Editing a minibinder against a Dictyostelium lysozyme

A tryptophan stands out in the binding site on probable T4-type lysozyme 2 from Dictyostelium discoideum, where it shares a patch with a methionine, a threonine and two glutamines.

The target sequence: MVSSLKDMLKYDEGEKLEMYKDTEGNYTIGIGHLITKNKDKNEAIKILEGEIGHTVKLNSKKEPEISSSESESLFEKDKSVAINSIENSSTLSTIYNNLDSNRKMALANMVFQMGASNVSKFKKSLKLIEEKKWAEAAIELKNSTWNTQTPKRSNRVISVFETGTLKEYK

The starting binder, 66 residues long: QDDDFLRRLSREHPAAFEEITPEQKAILRRKYRELAGLDDDERYRVAFQIALQMLREDAREDRFPQ

The two are predicted to dock like this:
Amino acid sequence: MVSSLKDMLKYDEGEKLEMYKDTEGNYTIGIGHLITKNKDKNEAIKILEGEIGHTVKLNSKKEPEISSSESESLFEKDKSVAINSIENSSTLSTIYNNLDSNRKMALANMVFQMGASNVSKFKKSLKLIEEKKWAEAAIELKNSTWNTQTPKRSNRVISVFETGTLKEYK
Amino acid sequence: QDDDFLRRLSREHPAAFEEITPEQKAILRRKYRELAGLDDDERYRVAFQIALQMLREDAREDRFPQ
């Protein structure tokens, strides 16, 4: 059973200790850790080495690889960045701070995936969330490019706004 | 100096330097000034992480144009 933002995001993002390209072709590692959109693999490796503090090892497939503890360290930094971006947002900060803990996690999950600027553009949904009109908010959140592009993930997150529970995160 | 971060960035990560906008450069100059209490390497590492997060935010925005 999922009970933390880390477990929720690990469920949604997965964890891969080998560097890979995400659906946009961007170099990624760990728990959805975006390294760079730059297509130069050597630049991605250089950035990753700076983040983990040492030379990146290549696995038997010649792909950059990190440890589980390094994956967790990168995630904790990314989580902090997401939370800080919410608290610094004039649109999101008050809404976030007035949510219950499960819905706080749902909003942070959206920001982790899309960034605070994109989440701030959900004006109609955010107003409904602020007013705690959960069923209406769930309907409005589905009316989005987010839901069209990543329907399974977004439906899980929307279920948290709708029900206040993490029941879809098994 | 005000441009010390940007000069080092252009040398060590020229692709990242080319991707940051003039507005982002101005923010990074200010942030770098605010870090003056750190030694030079740590100051650069912190400012570089700020620059990376700006570029990552840009990438996320491109993915989900609402």

Every structure and outcome here is computed, and none has been confirmed by experiment. The binder lays its fourth helix across the site, and F64, in the following loop, meets the target's tryptophan, W146. Edits always refer to the binder. Each variant is compared with the parent sequence, the best design so far, and its edits are carried forward only if it improves on that parent.

1. E57Q alters a helix 4 glutamate that rests on target G115 and hydrogen bonds to the backbone of A116 and S117. Predicted binding is essentially unaffected. The glutamine only grazes these residues, which suggests that the original bonds are dispensable, although a new salt bridge from binder R63 to target D22 may compensate.

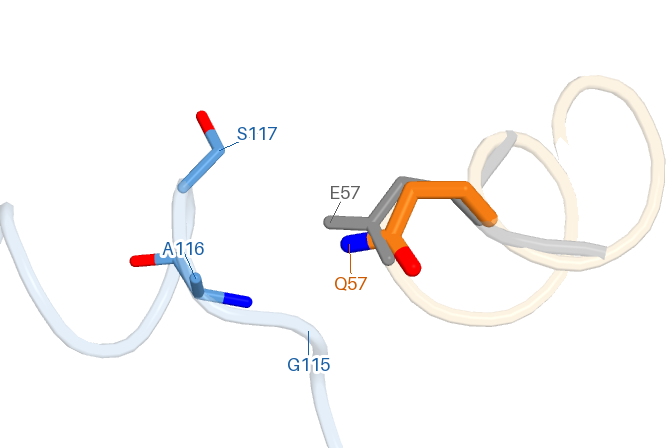
E57Q beside target G115, A116 and S117, with the old side chain gray, the new one orange and target residues blue. The close-ups each come from a single predicted structure, whose polar contacts are dashed; a bond that most other predictions lack is treated as absent in the text.

2. E19R/Q49L changes a helix 2 glutamate that brushes target K37 and N38, and a helix 4 glutamine that brushes target E51. Once the pair is introduced, the design is expected to bind more weakly. No reliable bound structure emerges. Arginine might repel the target's lysine, but the two edits cannot be separated.

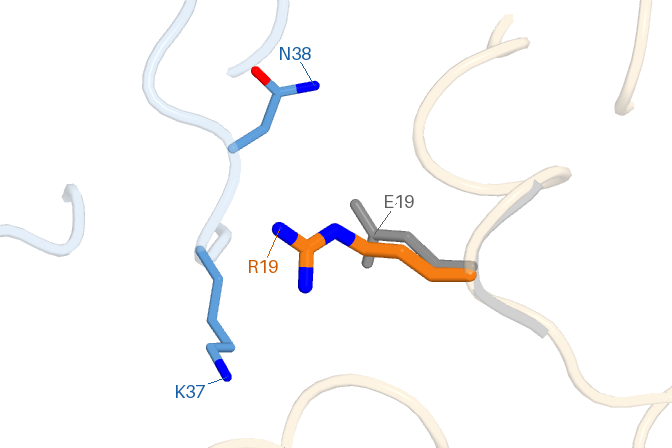
E19R beside target K37 and N38.

3. L52I/R60Y edits helix 4, where L52 lies against target I47, while R60 touches target M114 and hydrogen bonds to the F112 backbone. When these edits enter the parent sequence, modelled binding is weakened. Isoleucine keeps the I47 contact, and tyrosine lies on target L34, M114 and G115 without bonding to F112. That missing bond is a plausible cause, though either edit may contribute.

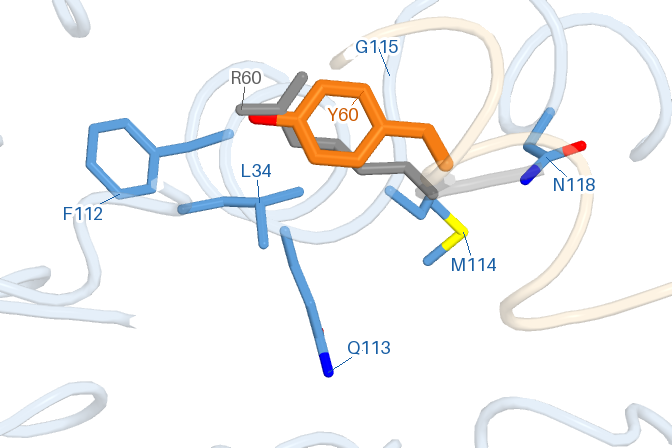
R60Y among target L34, F112, Q113, M114, G115 and N118.

4. R56L/E57V replaces two charged helix 4 residues. R56 hydrogen bonds to the backbone of target L34 and I35 and forms a salt bridge with E51, while E57 bonds to the backbone of target A116 and S117. In summary, the prediction is a setback. The binder cannot be placed with confidence, perhaps because neither hydrocarbon side chain can satisfy the target's polar backbone groups.

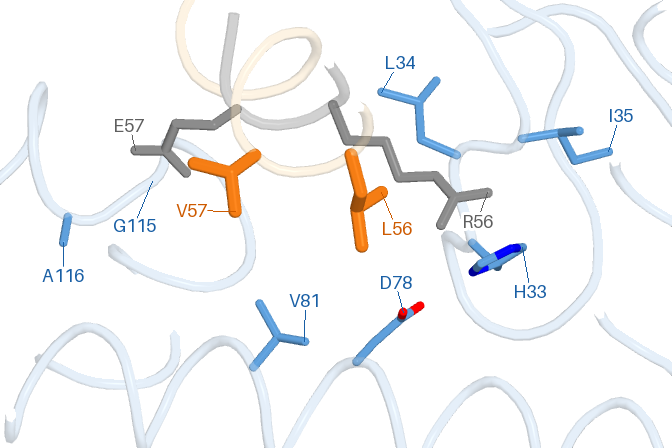
R56L/E57V with nearby target residues including L34, I35, G115 and A116.

5. R56Q changes only the arginine that engages target L34, I35 and E51. The binder carrying it matches the parent sequence in predicted binding. Glutamine preserves both bonds to the backbone and trades the salt bridge for a hydrogen bond to E51. Donating hydrogen bonds therefore appears to matter more here than positive charge.

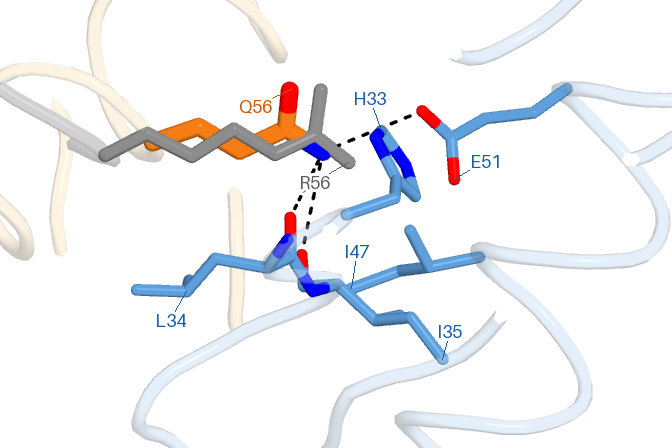
R56Q among target H33, L34, I35, I47 and E51.

6. R60F replaces the arginine that reaches target M114 and the F112 backbone. Set against the parent sequence, this variant is computed to be a far weaker binder. It has no dependable bound arrangement. Together with the tyrosine variant, this suggests that an aromatic ring is a poor substitute for a long, flexible hydrogen bond donor.

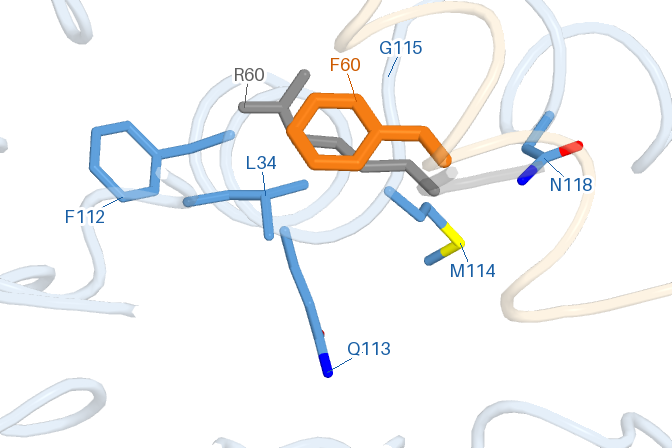
R60F among target L34, F112, Q113, M114, G115 and N118.

7. E12R/Q66L edits helix 1, where the E12 backbone bonds to target K46, and the binder's tail, where Q66 lies on target K121 and F122. Predicted binding suffers. The arginine finds no lasting partner, and the leucine retains only K121. Repulsion from target K46 or reduced contact at the tail could be responsible.

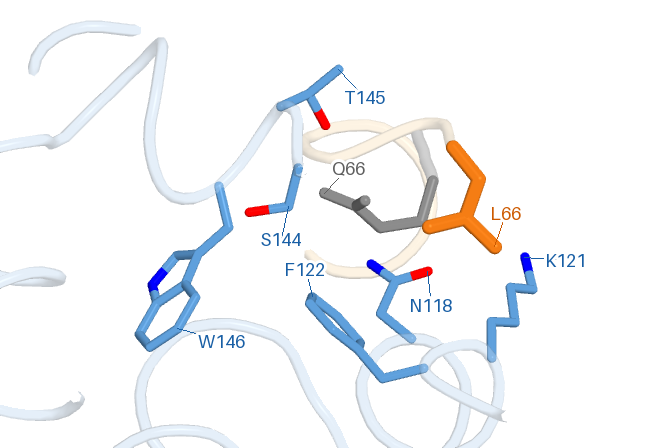
Q66L with nearby target residues including K121, F122 and W146.

8. A15S adds a hydroxyl to a helix 2 alanine that just reaches target N38. Once it is introduced, the design is predicted to bind slightly more tightly. Serine hydrogen bonds to N38, which probably explains the small gain. A15S joins the parent sequence.

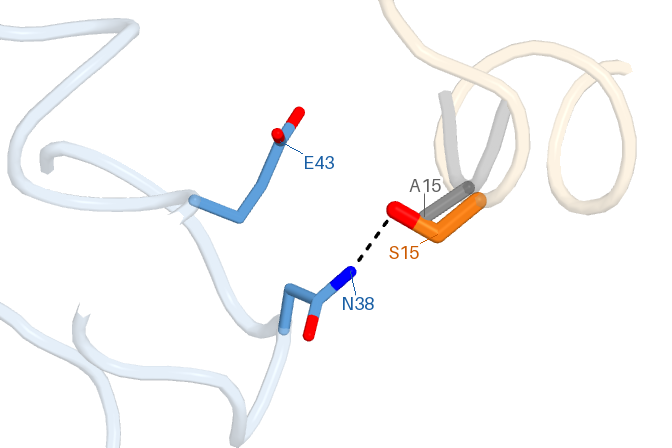
A15S beside target N38 and E43.

9. F17Y alters a helix 2 residue with no persistent target contact. When it enters the parent sequence, computed binding is left essentially unchanged. Tyrosine also stays clear of the target, so its hydroxyl presumably has nothing to offer the interface.

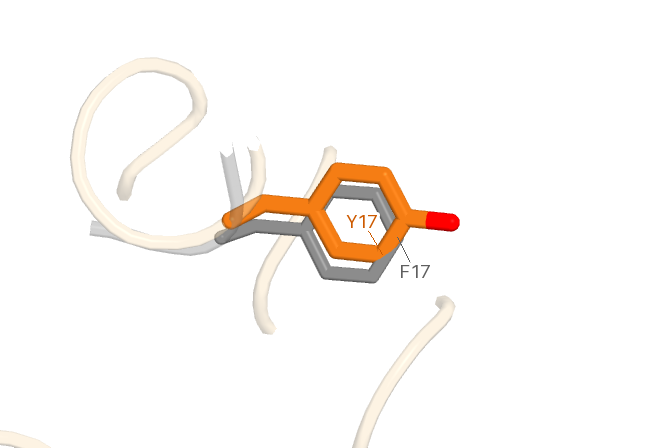
F17Y, with no target residue close enough to draw.

10. S15L replaces the serine that bonds to target N38. The predicted result is a setback. Leucine rests against N38 but cannot hydrogen bond through its side chain, suggesting that this polar patch prefers a hydroxyl to hydrophobic bulk.

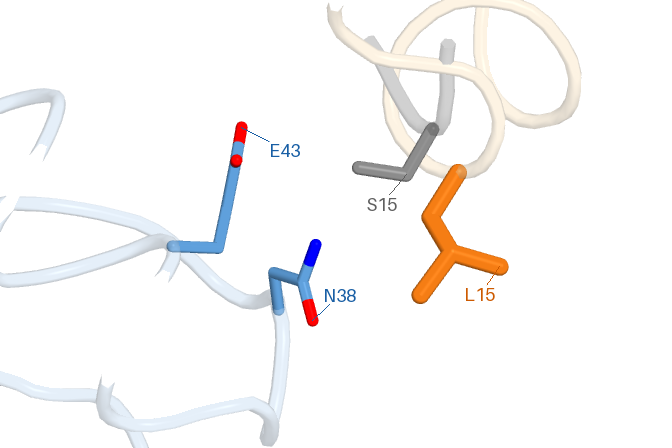
S15L beside target N38 and E43.

11. H13Y/A16S changes a loop histidine that bonds to target E43 and touches K46, along with a helix 2 alanine that has no regular partner. The binder carrying both far outperforms the parent sequence in predicted binding. Tyrosine spreads across target E43, K46 and I47, while serine bonds to E43 through both side chain and backbone. Nearby, binder S15 shifts from target N38 toward K39 and E43. Broader packing and added hydrogen bonds may both help, and both edits are carried forward.

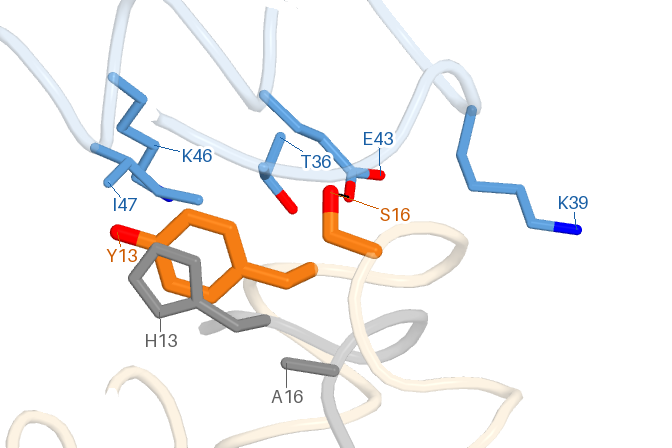
H13Y/A16S among target T36, K39, E43, K46 and I47.

12. Y13N/L52Y replaces the tyrosine covering target E43, K46 and I47, and the helix 4 leucine that also meets I47. Against the parent sequence, this variant is a far weaker binder in the prediction. Its placement on the target is uncertain. Shrinking one side chain while enlarging the other may disrupt the hydrophobic packing around I47.

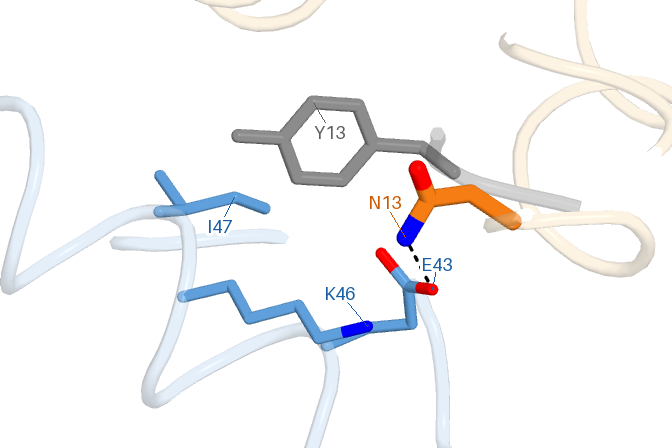
Y13N beside target E43, K46 and I47.

13. A59E puts a charge on helix 4 where alanine sits against target K37. Modelled binding suffers slightly. Glutamate touches target L34 and K37 and gains a hydrogen bond to N26, so its own contacts do not explain the decline. Stripping water from the carboxylate may cost more than the bond returns.

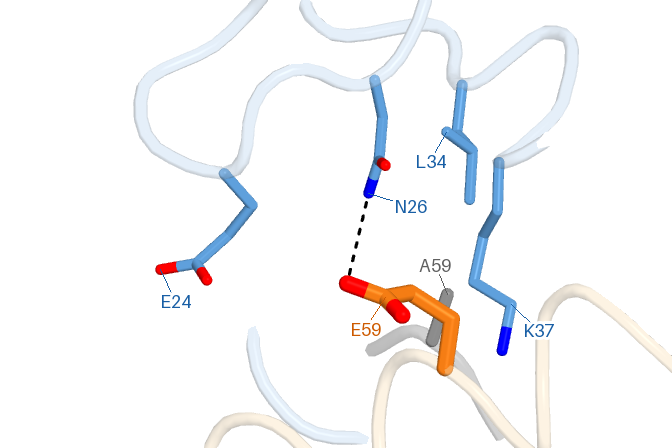
A59E among target E24, N26, L34 and K37.

14. P14N/Q53F changes a helix 2 proline that skims target E43 and a helix 4 glutamine that lies on target V81. With both introduced, the design is expected to bind far more weakly. The asparagine backbone bonds to E43 and phenylalanine keeps the V81 contact, leaving the large loss unexplained locally. Removing the rigid proline might unsettle its neighbours, since binder Y13 loses contact with target E43, but the bulky ring could also be responsible.

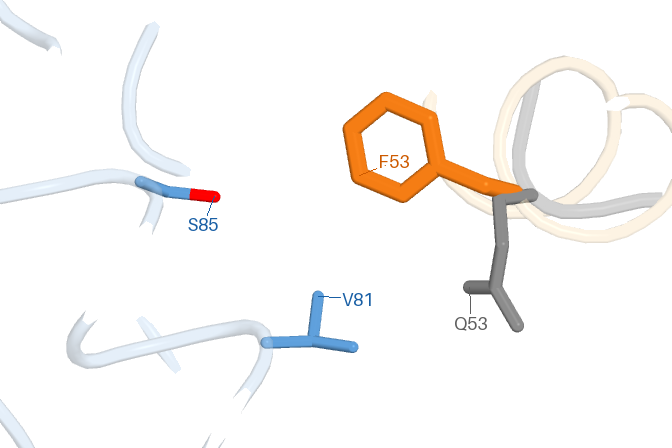
Q53F beside target V81 and S85.

15. E18A shortens a helix 2 glutamate in marginal contact with target K39. When it enters the parent sequence, predicted binding is weakened. Alanine makes no lasting contact, and binder S15 and E19 also lose interactions with K39. The glutamate may supply longer-range attraction, though the contacts do not settle the cause.

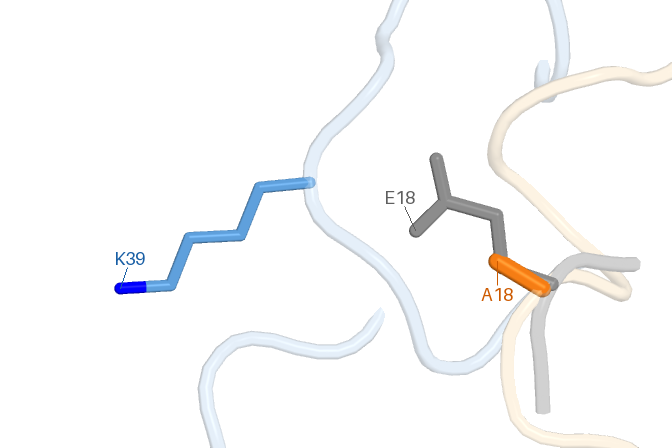
E18A beside target K39.

16. F64S replaces the loop phenylalanine nestled among target Q113, M114, W146, Q149 and T150. The computed outcome is a setback. Serine holds none of these contacts, and the binder shifts on the target. The large nonpolar ring probably anchors this end of the interface.

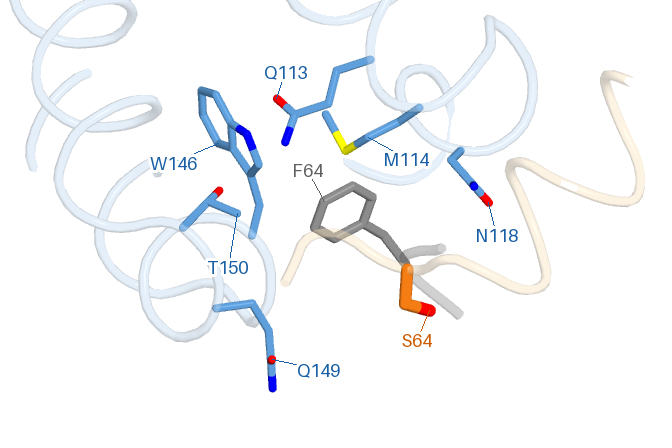
F64S among target Q113, M114, N118, W146, Q149 and T150.

17. E19A trims a helix 2 glutamate that now forms salt bridges with target K37 and K39. Predicted binding improves slightly. Alanine scarcely reaches K37, but binder S15 gains a hydrogen bond to target D40, and binder S16 gains one to target N38. These may outweigh the salt bridges, which often contribute little when exposed to water. E19A is kept.

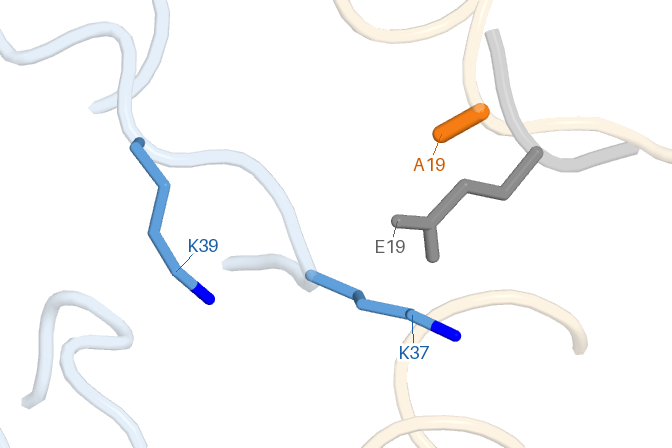
E19A beside target K37 and K39.

18. S15T adds a methyl group to the serine that touches target N38, bonds to D40 and uses its backbone to bond to E43. Set against the parent sequence, this variant is predicted to be an equivalent binder. Threonine preserves these contacts and adds another bond to E43, while binder R60 loses its bond to target F112. Either small hydroxyl residue seems to serve, and serine stays.

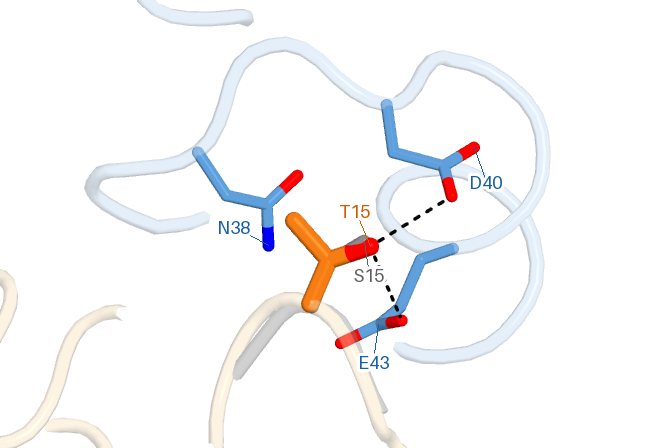
S15T beside target N38, D40 and E43.

The best design overall carries H13Y/A15S/A16S/E19A. It is predicted to bind far better than the starting binder, and its interface is modelled with confidence.

Its sequence: QDDDFLRRLSREYPSSFEAITPEQKAILRRKYRELAGLDDDERYRVAFQIALQMLREDAREDRFPQ

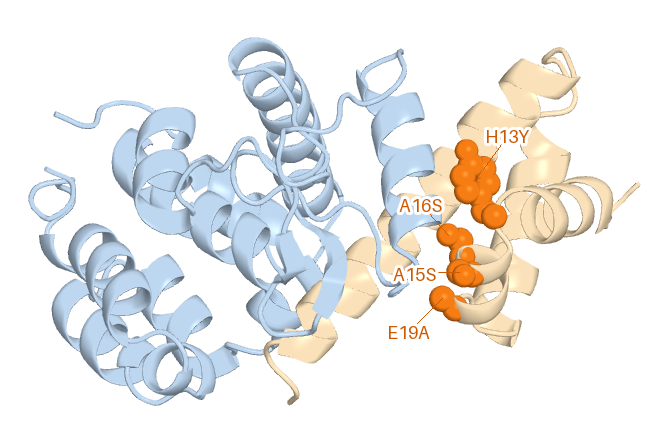
The whole final complex, with the target pale blue, the binder pale orange and side chains that differ from the start as orange spheres.

Against this target, the predictions favor a binder whose fourth helix offers hydrogen bonds to the target's backbone. That means arginine or glutamine at position 56 for target L34 and I35, and arginine at 60 for target F112. Beyond the helix, they favor phenylalanine at 64 against the target's W146 patch. Around target N38, D40, E43 and I47, the preferred arrangement is a small hydroxyl residue at binder position 15 and the pairing of tyrosine at 13 with serine at 16, with leucine retained at 52. Glutamate does better than alanine at 18, whereas alanine has a slight edge at 19.

The predictions discourage aromatic rings at binder position 60, leucine at 15, serine at 64 and, mildly, glutamate at 59. E19R/Q49L, R56L/E57V, E12R/Q66L and especially Y13N/L52Y and P14N/Q53F are also disfavored, although each of these verdicts applies only to the pair.